Researcher: The surface in question is on a bacterial GNAT family N-acetyltransferase, and it spans helices, strands and neighbouring loops. The binder is an 81-residue minibinder.

Target sequence: MRIFAISCSMCSTADQTRDDGYVLSFDPDRLDVAMIWMQLRDEYWSPKIRRDIVEKAIAGSVVAGVYLKPGEQVGYTRVVTDKACFAWVCDIFVLEAHRGKGLAKWMVRSMHEHPEHLTIRKWVLGTRSAHEVYRACGYSGLAKPEMWMERVLPPESWQE

Starting binder: NSSSGGSSSDEEQREAIYRTYKARSDKAAKVPAESEERKEARIEYLQRRYDNAEELYEEGDYKEIAEEFIPLLEEQLEALQ

The predicted pose of the binder on its target:
Amino acid sequence: MRIFAISCSMCSTADQTRDDGYVLSFDPDRLDVAMIWMQLRDEYWSPKIRRDIVEKAIAGSVVAGVYLKPGEQVGYTRVVTDKACFAWVCDIFVLEAHRGKGLAKWMVRSMHEHPEHLTIRKWVLGTRSAHEVYRACGYSGLAKPEMWMERVLPPESWQE
Amino acid sequence: NSSSGGSSSDEEQREAIYRTYKARSDKAAKVPAESEERKEARIEYLQRRYDNAEELYEEGDYKEIAEEFIPLLEEQLEALQ
């Protein structure tokens, strides 16, 4: 726990800047919602997702974006959480031209380190092929997969 | 050339900005407008890119990048309106 963070209890979470010019921000007002929707509707986990669902998800979640000057968004992540006990990390993407620079790891670690998330004891995610990225962030396969169940709605409930 | 860290950082940032504009311009050209809702989202997307490019032009540091992409963005916006 840093003394600066304690002594500045009324400060908002500040943007983080990398030496190579990328900025990470938790401010949802900076999000490029049209770009996020266009990207997510082409992702394997959310094909043809309706825009109104993307907007509702943003509003109900903790979100982060990665930006280049003067505000070009190149990365996005969303965390579903009560900020106390549990978090589901989802909708992570980095635009292809910006991959291989550690941006996804940066977003995930920043979510873990966020001052409001320090009591969350269980973080989960699903991935088809990015397991190495998330192992670098401390994730592993489910310890007790038999304790997890899902209910999956048909696509017409959320697709175009 | 052993003390060019700042110059190296500026070049990396310049390349990243260029790749962003290039990739987004290429992606926007590939997405067909199939519905009025998608057309409005594509206009919104392109308008944000255009406004950002104008800001780069006005700031001066990346003017050559803005000069390349502003005309392309204008053409793409006109084609949708």

How should I read the outcomes?

Modeller: Every structure and every effect on binding comes from computation, not from experiment. Each round is compared with the baseline, the best design up to that point.

Researcher: What does N52E do, in the binder's second helix?

Modeller: It is expected to hurt. The mutation swaps a neutral amide for an acid, but neither version has a reliable position on the target, so contacts cannot explain the drop. The starting design remains the baseline.

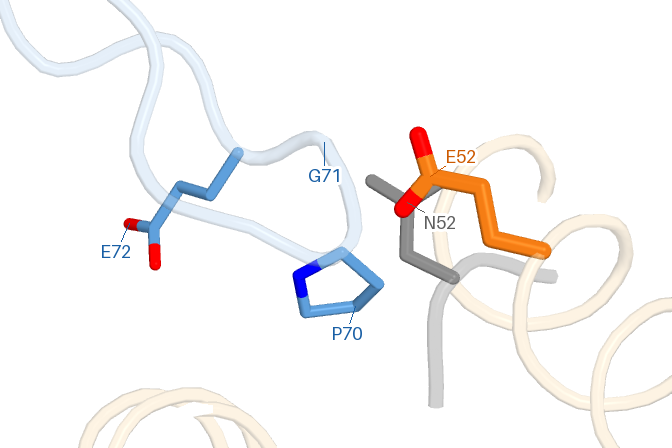
N52E near target P70, G71 and E72, with the old side chain gray, the new one orange and target residues blue. Only one of the repeated predictions is pictured each time, with dashes for its possible hydrogen bonds; the text counts only contacts that most of the models share.

Researcher: And Q13T in the first helix, with E59F in the second?

Modeller: Predicted binding is about the same. The binder still has no settled placement, so this says little about either position. Neither mutation is kept.

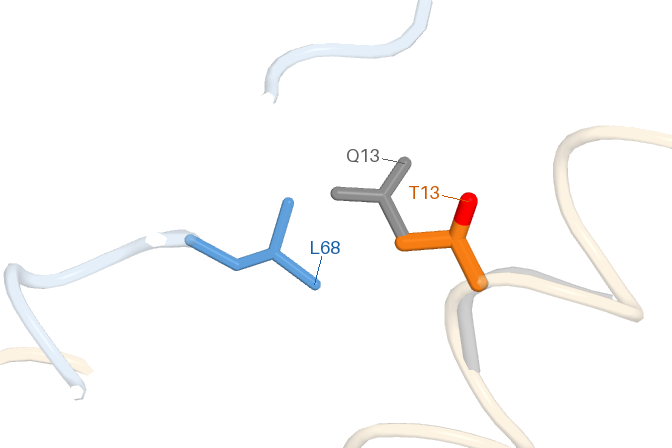
Q13T near target L68, with the old binder laid onto the new pose.

Researcher: What about K27Y, in the first helix?

Modeller: This design is predicted to bind more tightly and becomes the baseline. The binder now takes up a defined pose, with its Y27 resting against target M38. An aromatic ring suits methionine's flexible, nonpolar side chain, which may help anchor the helix.

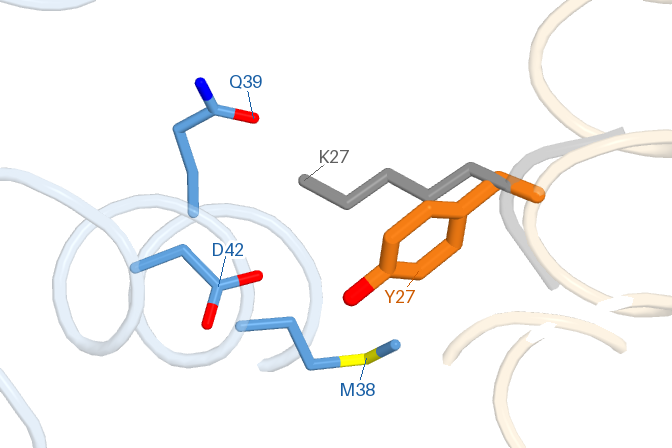
K27Y with target M38, Q39 and D42.

Researcher: How do E37W and N52D fare, both in the second helix?

Modeller: They are expected to hurt badly and are dropped. In the baseline, binder E37 lies against target W37, near the like charge of target E160, while binder N52 touches target P70 and hydrogen-bonds to target E72. After the mutations the pose is uncertain. Position 52 may prefer its neutral amide, but the new tryptophan could also be responsible.

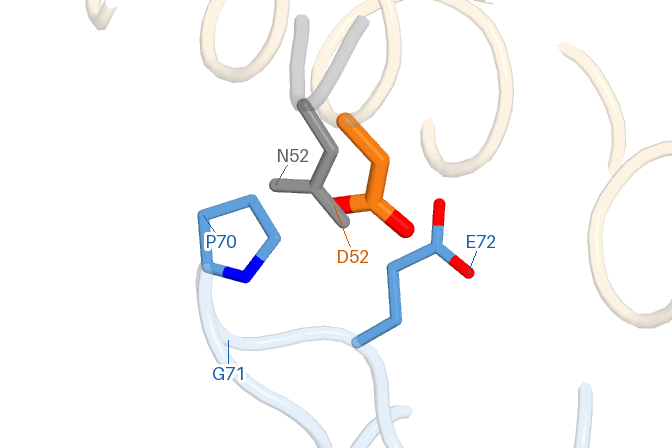
N52D with target P70, G71 and E72.

Researcher: What happens with V31F, in the loop between the binder's helices?

Modeller: Little change in binding is expected, so the baseline stands. The valine has no lasting contact, whereas the phenylalanine reaches target M38 and R41, and binder R38 gains a salt bridge to target E160. However, binder R42 leaves target M38 and binder Y62 leaves target K69. The gains and losses may cancel.

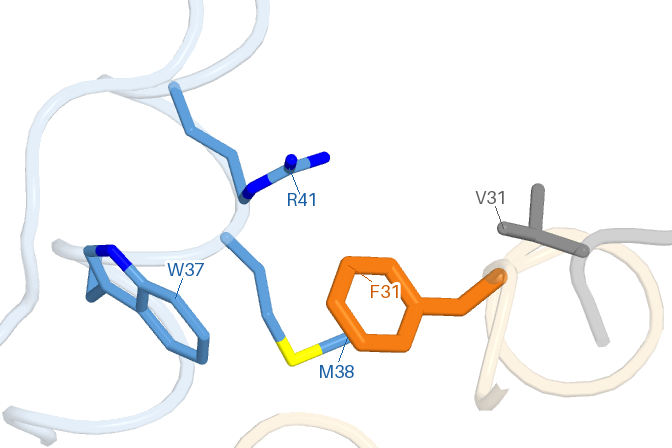
V31F with target W37, M38 and R41.

Researcher: And R49I with N52R, along the second helix?

Modeller: Much weaker binding is predicted, and both are discarded. Binder R49 forms salt bridges with target D32 and E72, and binder N52 hydrogen-bonds to that same glutamate. With both replaced, the binder has no dependable pose. An arginine at 52 might seem a natural partner for an acid, but this round cannot separate its effect from the isoleucine's.

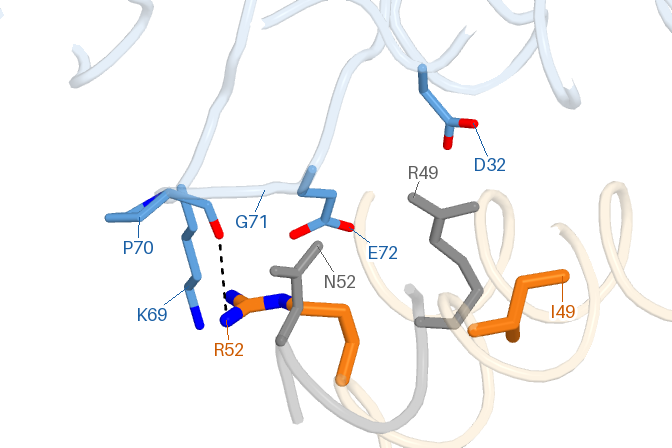
R49I and N52R with target D32, P70 and E72.

Researcher: What does T20V do, in the first helix?

Modeller: It is expected to hurt, so the threonine stays. Binder T20 lies against target E72 and hydrogen-bonds to target H98, and with valine the pose becomes uncertain. Valine is nearly the same shape but has a methyl in place of the hydroxyl, which suggests that the hydrogen bond matters.

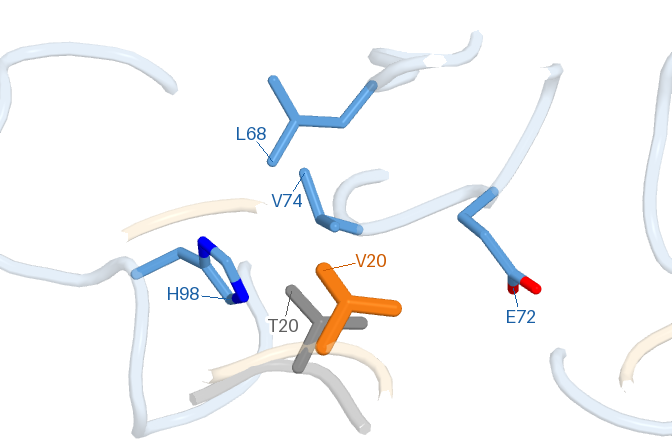
T20V with target E72, V74 and H98.

Researcher: What about R49K by itself?

Modeller: Predicted binding hardly moves, and the mutation is not kept. Lysine retains the salt bridge to target E72 but not the one to target D32. Elsewhere, binder D61 pairs with target K69, while binder R24 loses its links to target E72 and Q73, and binder S9 its bond to the backbone of target D19. Arginine itself seems unnecessary at 49.

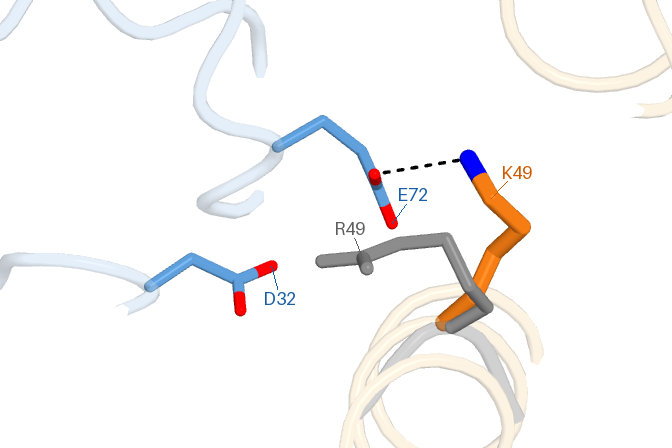
R49K with target D32 and E72.

Researcher: How about K30E in the first helix, with R38N in the second?

Modeller: The pair is expected to help, and both enter the baseline. Binder position 30 has no stable contact before or after. Binder R38 presses against target W37 and R41, putting positive charges side by side, whereas the smaller, neutral asparagine only grazes them and target E160. Binder D61 also gains a salt bridge to target K69, though binder R42 leaves target M38. Relief of repulsion is plausible, but neither mutation is tested alone.

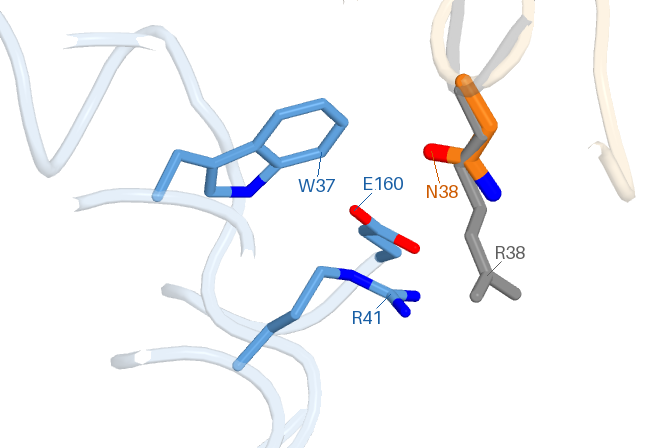
R38N with target W37, R41 and E160.

Researcher: What comes of S25V and Y27K in the first helix, plus V31F in the loop?

Modeller: Tighter binding is predicted, and all three are carried forward. Binder position 25 stays off the target. The restored K27 keeps the tyrosine's contact with target M38 and adds a salt bridge to target D42. Binder F31 settles on target W37 and M38, with binder P32 joining it on the tryptophan. Binder R24 also reaches target M35, though binder E30 now sits near the like charge of D42. V31F alone made little difference earlier, so the benefit may depend on the combination or the updated baseline.

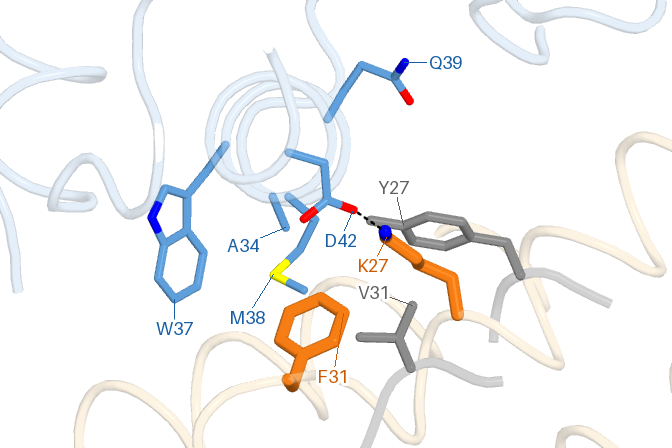
Y27K and V31F with target W37, M38 and D42.

Researcher: And E30V in the first helix, with L56I in the second?

Modeller: The design is predicted to bind more weakly, so the baseline holds. Valine removes the like-charge pairing with target D42, isoleucine touches target P70 just as leucine does, and binder R24 slips off target M35. These contacts do not clearly explain the result. Both new residues branch close to the backbone, which helices tend to disfavor, so the cost may lie within the binder.

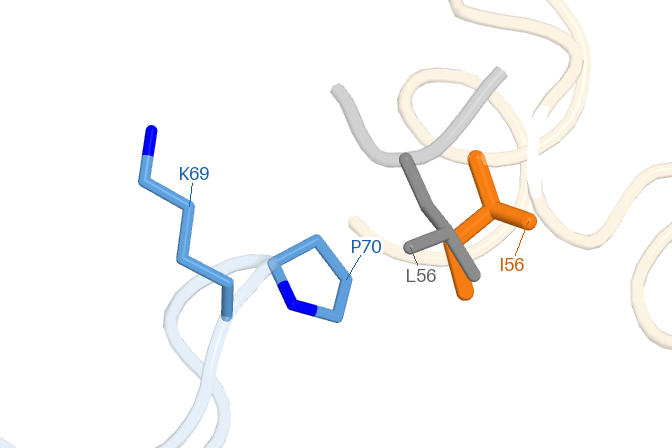
L56I with target K69 and P70.

Researcher: What about A16W in the first helix, with F31M in the loop?

Modeller: Together they are expected to hurt a great deal, and neither is kept. Binder A16 fits against target A97, but the bulky tryptophan lies on target K101 instead. Methionine at 31 keeps target M38 and loses target W37. Binder Q13, R19 and R24 also lose contacts with target D20, A97 and M35, respectively. The tryptophan may displace the first helix, and losing the ring at 31 may add to the cost.

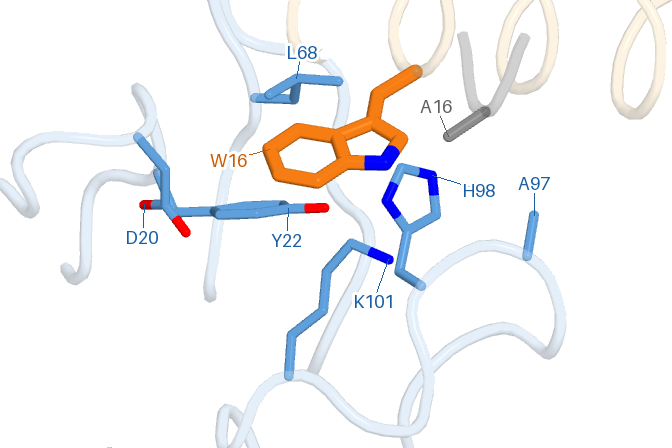
A16W with target L68, A97, H98 and K101.

Researcher: What does A28S do, late in the first helix?

Modeller: It is expected to help and joins the baseline. Neither the alanine nor the serine makes steady contact with the target, so the interface offers no explanation.

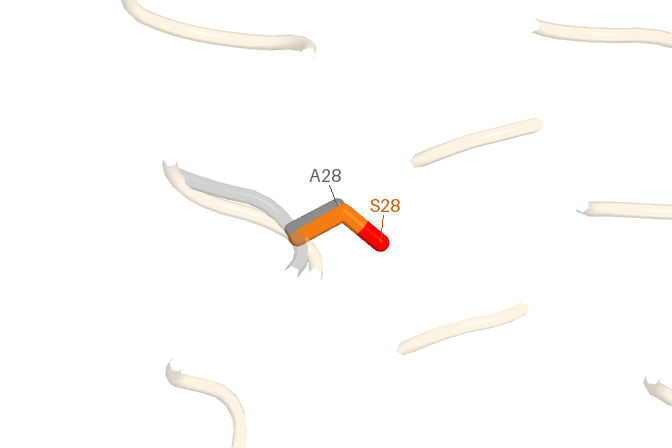
A28S, with no target residue close enough to be drawn.

Researcher: And T20F, back in the middle of that helix?

Modeller: Predicted binding is far weaker, and the mutation is rejected. The ring spreads over target E72, V74, L95 and H98, and binder Y45 reaches target M38, but the hydrogen bond to H98 is gone. Binder Q13 also loses target D20 and L68, and binder R24 its salt bridge to E72. Like valine, phenylalanine lacks the hydroxyl, and its bulk probably disturbs its neighbours too.

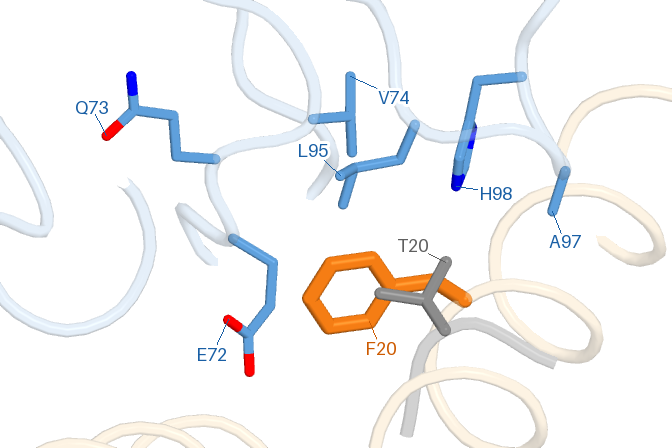
T20F with target E72, V74, L95 and H98.

Researcher: How does R49L fare?

Modeller: It is expected to make little difference, so the arginine stays. Leucine gives up the salt bridges to target D32 and E72 and only brushes the glutamate, while binder Y21 and N52 lose their packing against it. Binder R24 picks up a salt bridge to D32, which may compensate. Since position 49 tolerates losing its charge here, suspicion for the earlier R49I and N52R result shifts toward N52R.

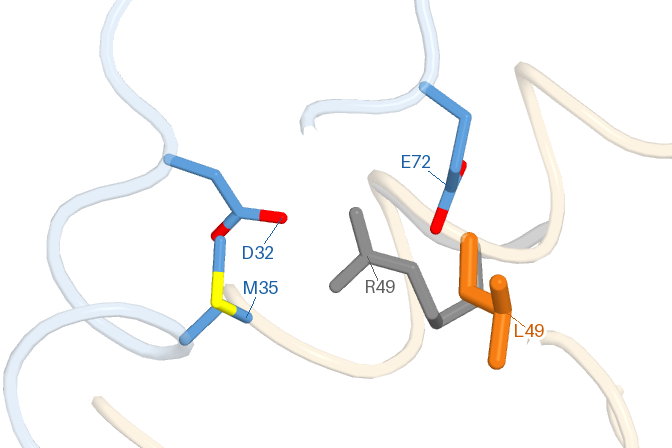
R49L with target D32, M35 and E72.

Researcher: What about E59D, at the end of the second helix?

Modeller: Binding is predicted to stay much the same, and the baseline is unchanged. The glutamate skims target P70, and the shorter aspartate skims target K69. The position seems too peripheral for this swap to matter.

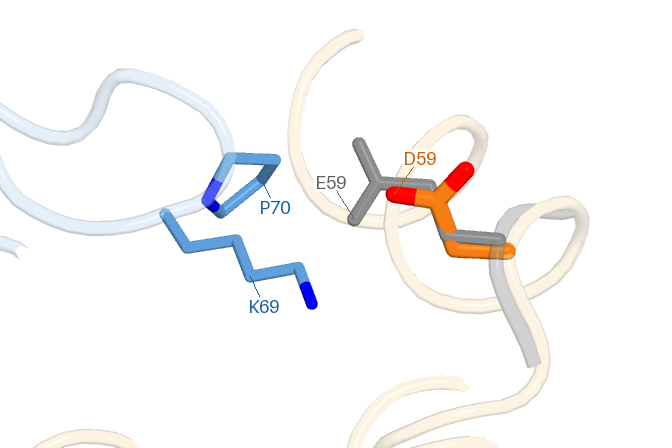
E59D with target K69 and P70.

Researcher: And Q13R, F31L and N52R together, across both helices and the loop?

Modeller: That design is predicted to bind much more weakly and is set aside. Arginine at 13 preserves the glutamine's contacts with target L68 and the backbone of target D20. Leucine at 31 holds target M38 but loses target W37, which binder P32 also leaves. Arginine at 52 hydrogen-bonds to the backbone of target P70 instead of to target E72. Binder N38 and Y45 gain contacts, evidently without compensating. Both 31 and 52 feature in earlier setbacks, but no single mutation can be blamed.

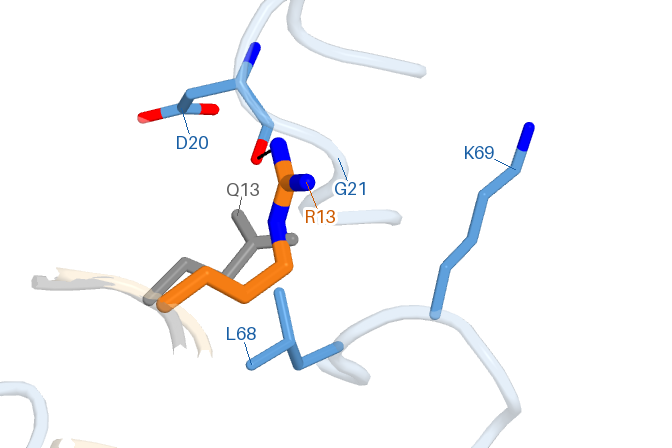
Q13R with target D20, L68 and K69.

Researcher: What does R24F do, in the first helix?

Modeller: It is expected to help and becomes the baseline. The arginine touches target M35, forms a salt bridge with target E72 and hydrogen-bonds to the backbone of target Q73. Phenylalanine gives up those polar links and nestles against M35, E72 and target L95. Covering the nonpolar methionine and leucine is probably worth more than the lost bonds, especially as binder Y21, R49 and N52 still supply polar partners for E72.

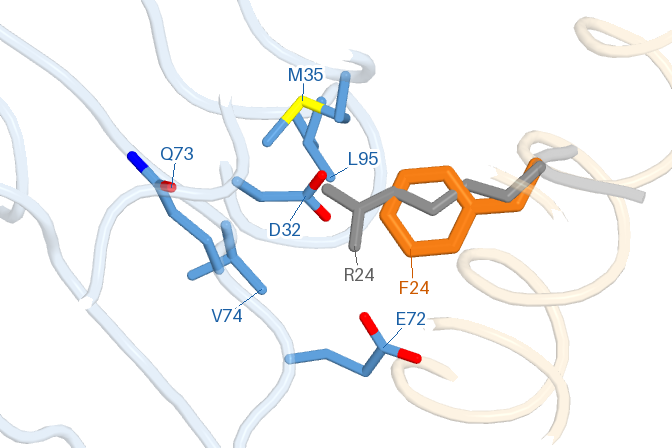
R24F with target M35, E72, Q73 and L95.

Researcher: Which design is best overall?

Modeller: That one, carrying R24F, S25V, A28S, K30E, V31F and R38N. It is predicted to bind far more tightly than the starting design, and its modelled interface is confident.

Final binder: NSSSGGSSSDEEQREAIYRTYKAFVDKSAEFPAESEENKEARIEYLQRRYDNAEELYEEGDYKEIAEEFIPLLEEQLEALQ

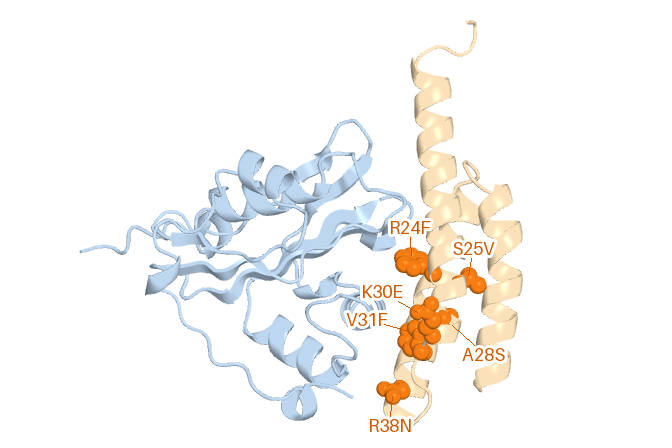
The final complex, with the target pale blue, the binder pale orange and side chains that differ from the start as orange spheres.

Researcher: So what does this target want from a binder?

Modeller: The predictions favor aromatic rings on its nonpolar patches: binder F24 on target M35 and L95 and, less certainly, binder F31 on target W37 and M38. Binder K27 suits the edge, lying along M38 while pairing with target D42. Among polar contacts, they favor a small hydroxyl side chain at binder 20 for target H98 and a neutral amide at binder 52 for target E72. Binder R48 and R49 meet the acidic target D32, and binder E44 and D61 pair with target R51 and K69, though 49 tolerates lysine or leucine and the others are untested.

The predictions argue against nonpolar replacements at binder 20 and either charge at 52. With less certainty, because those mutations come in combinations, they also disfavor bulk at 16, losing the ring at 31, and a positive charge at 38 beside target R41.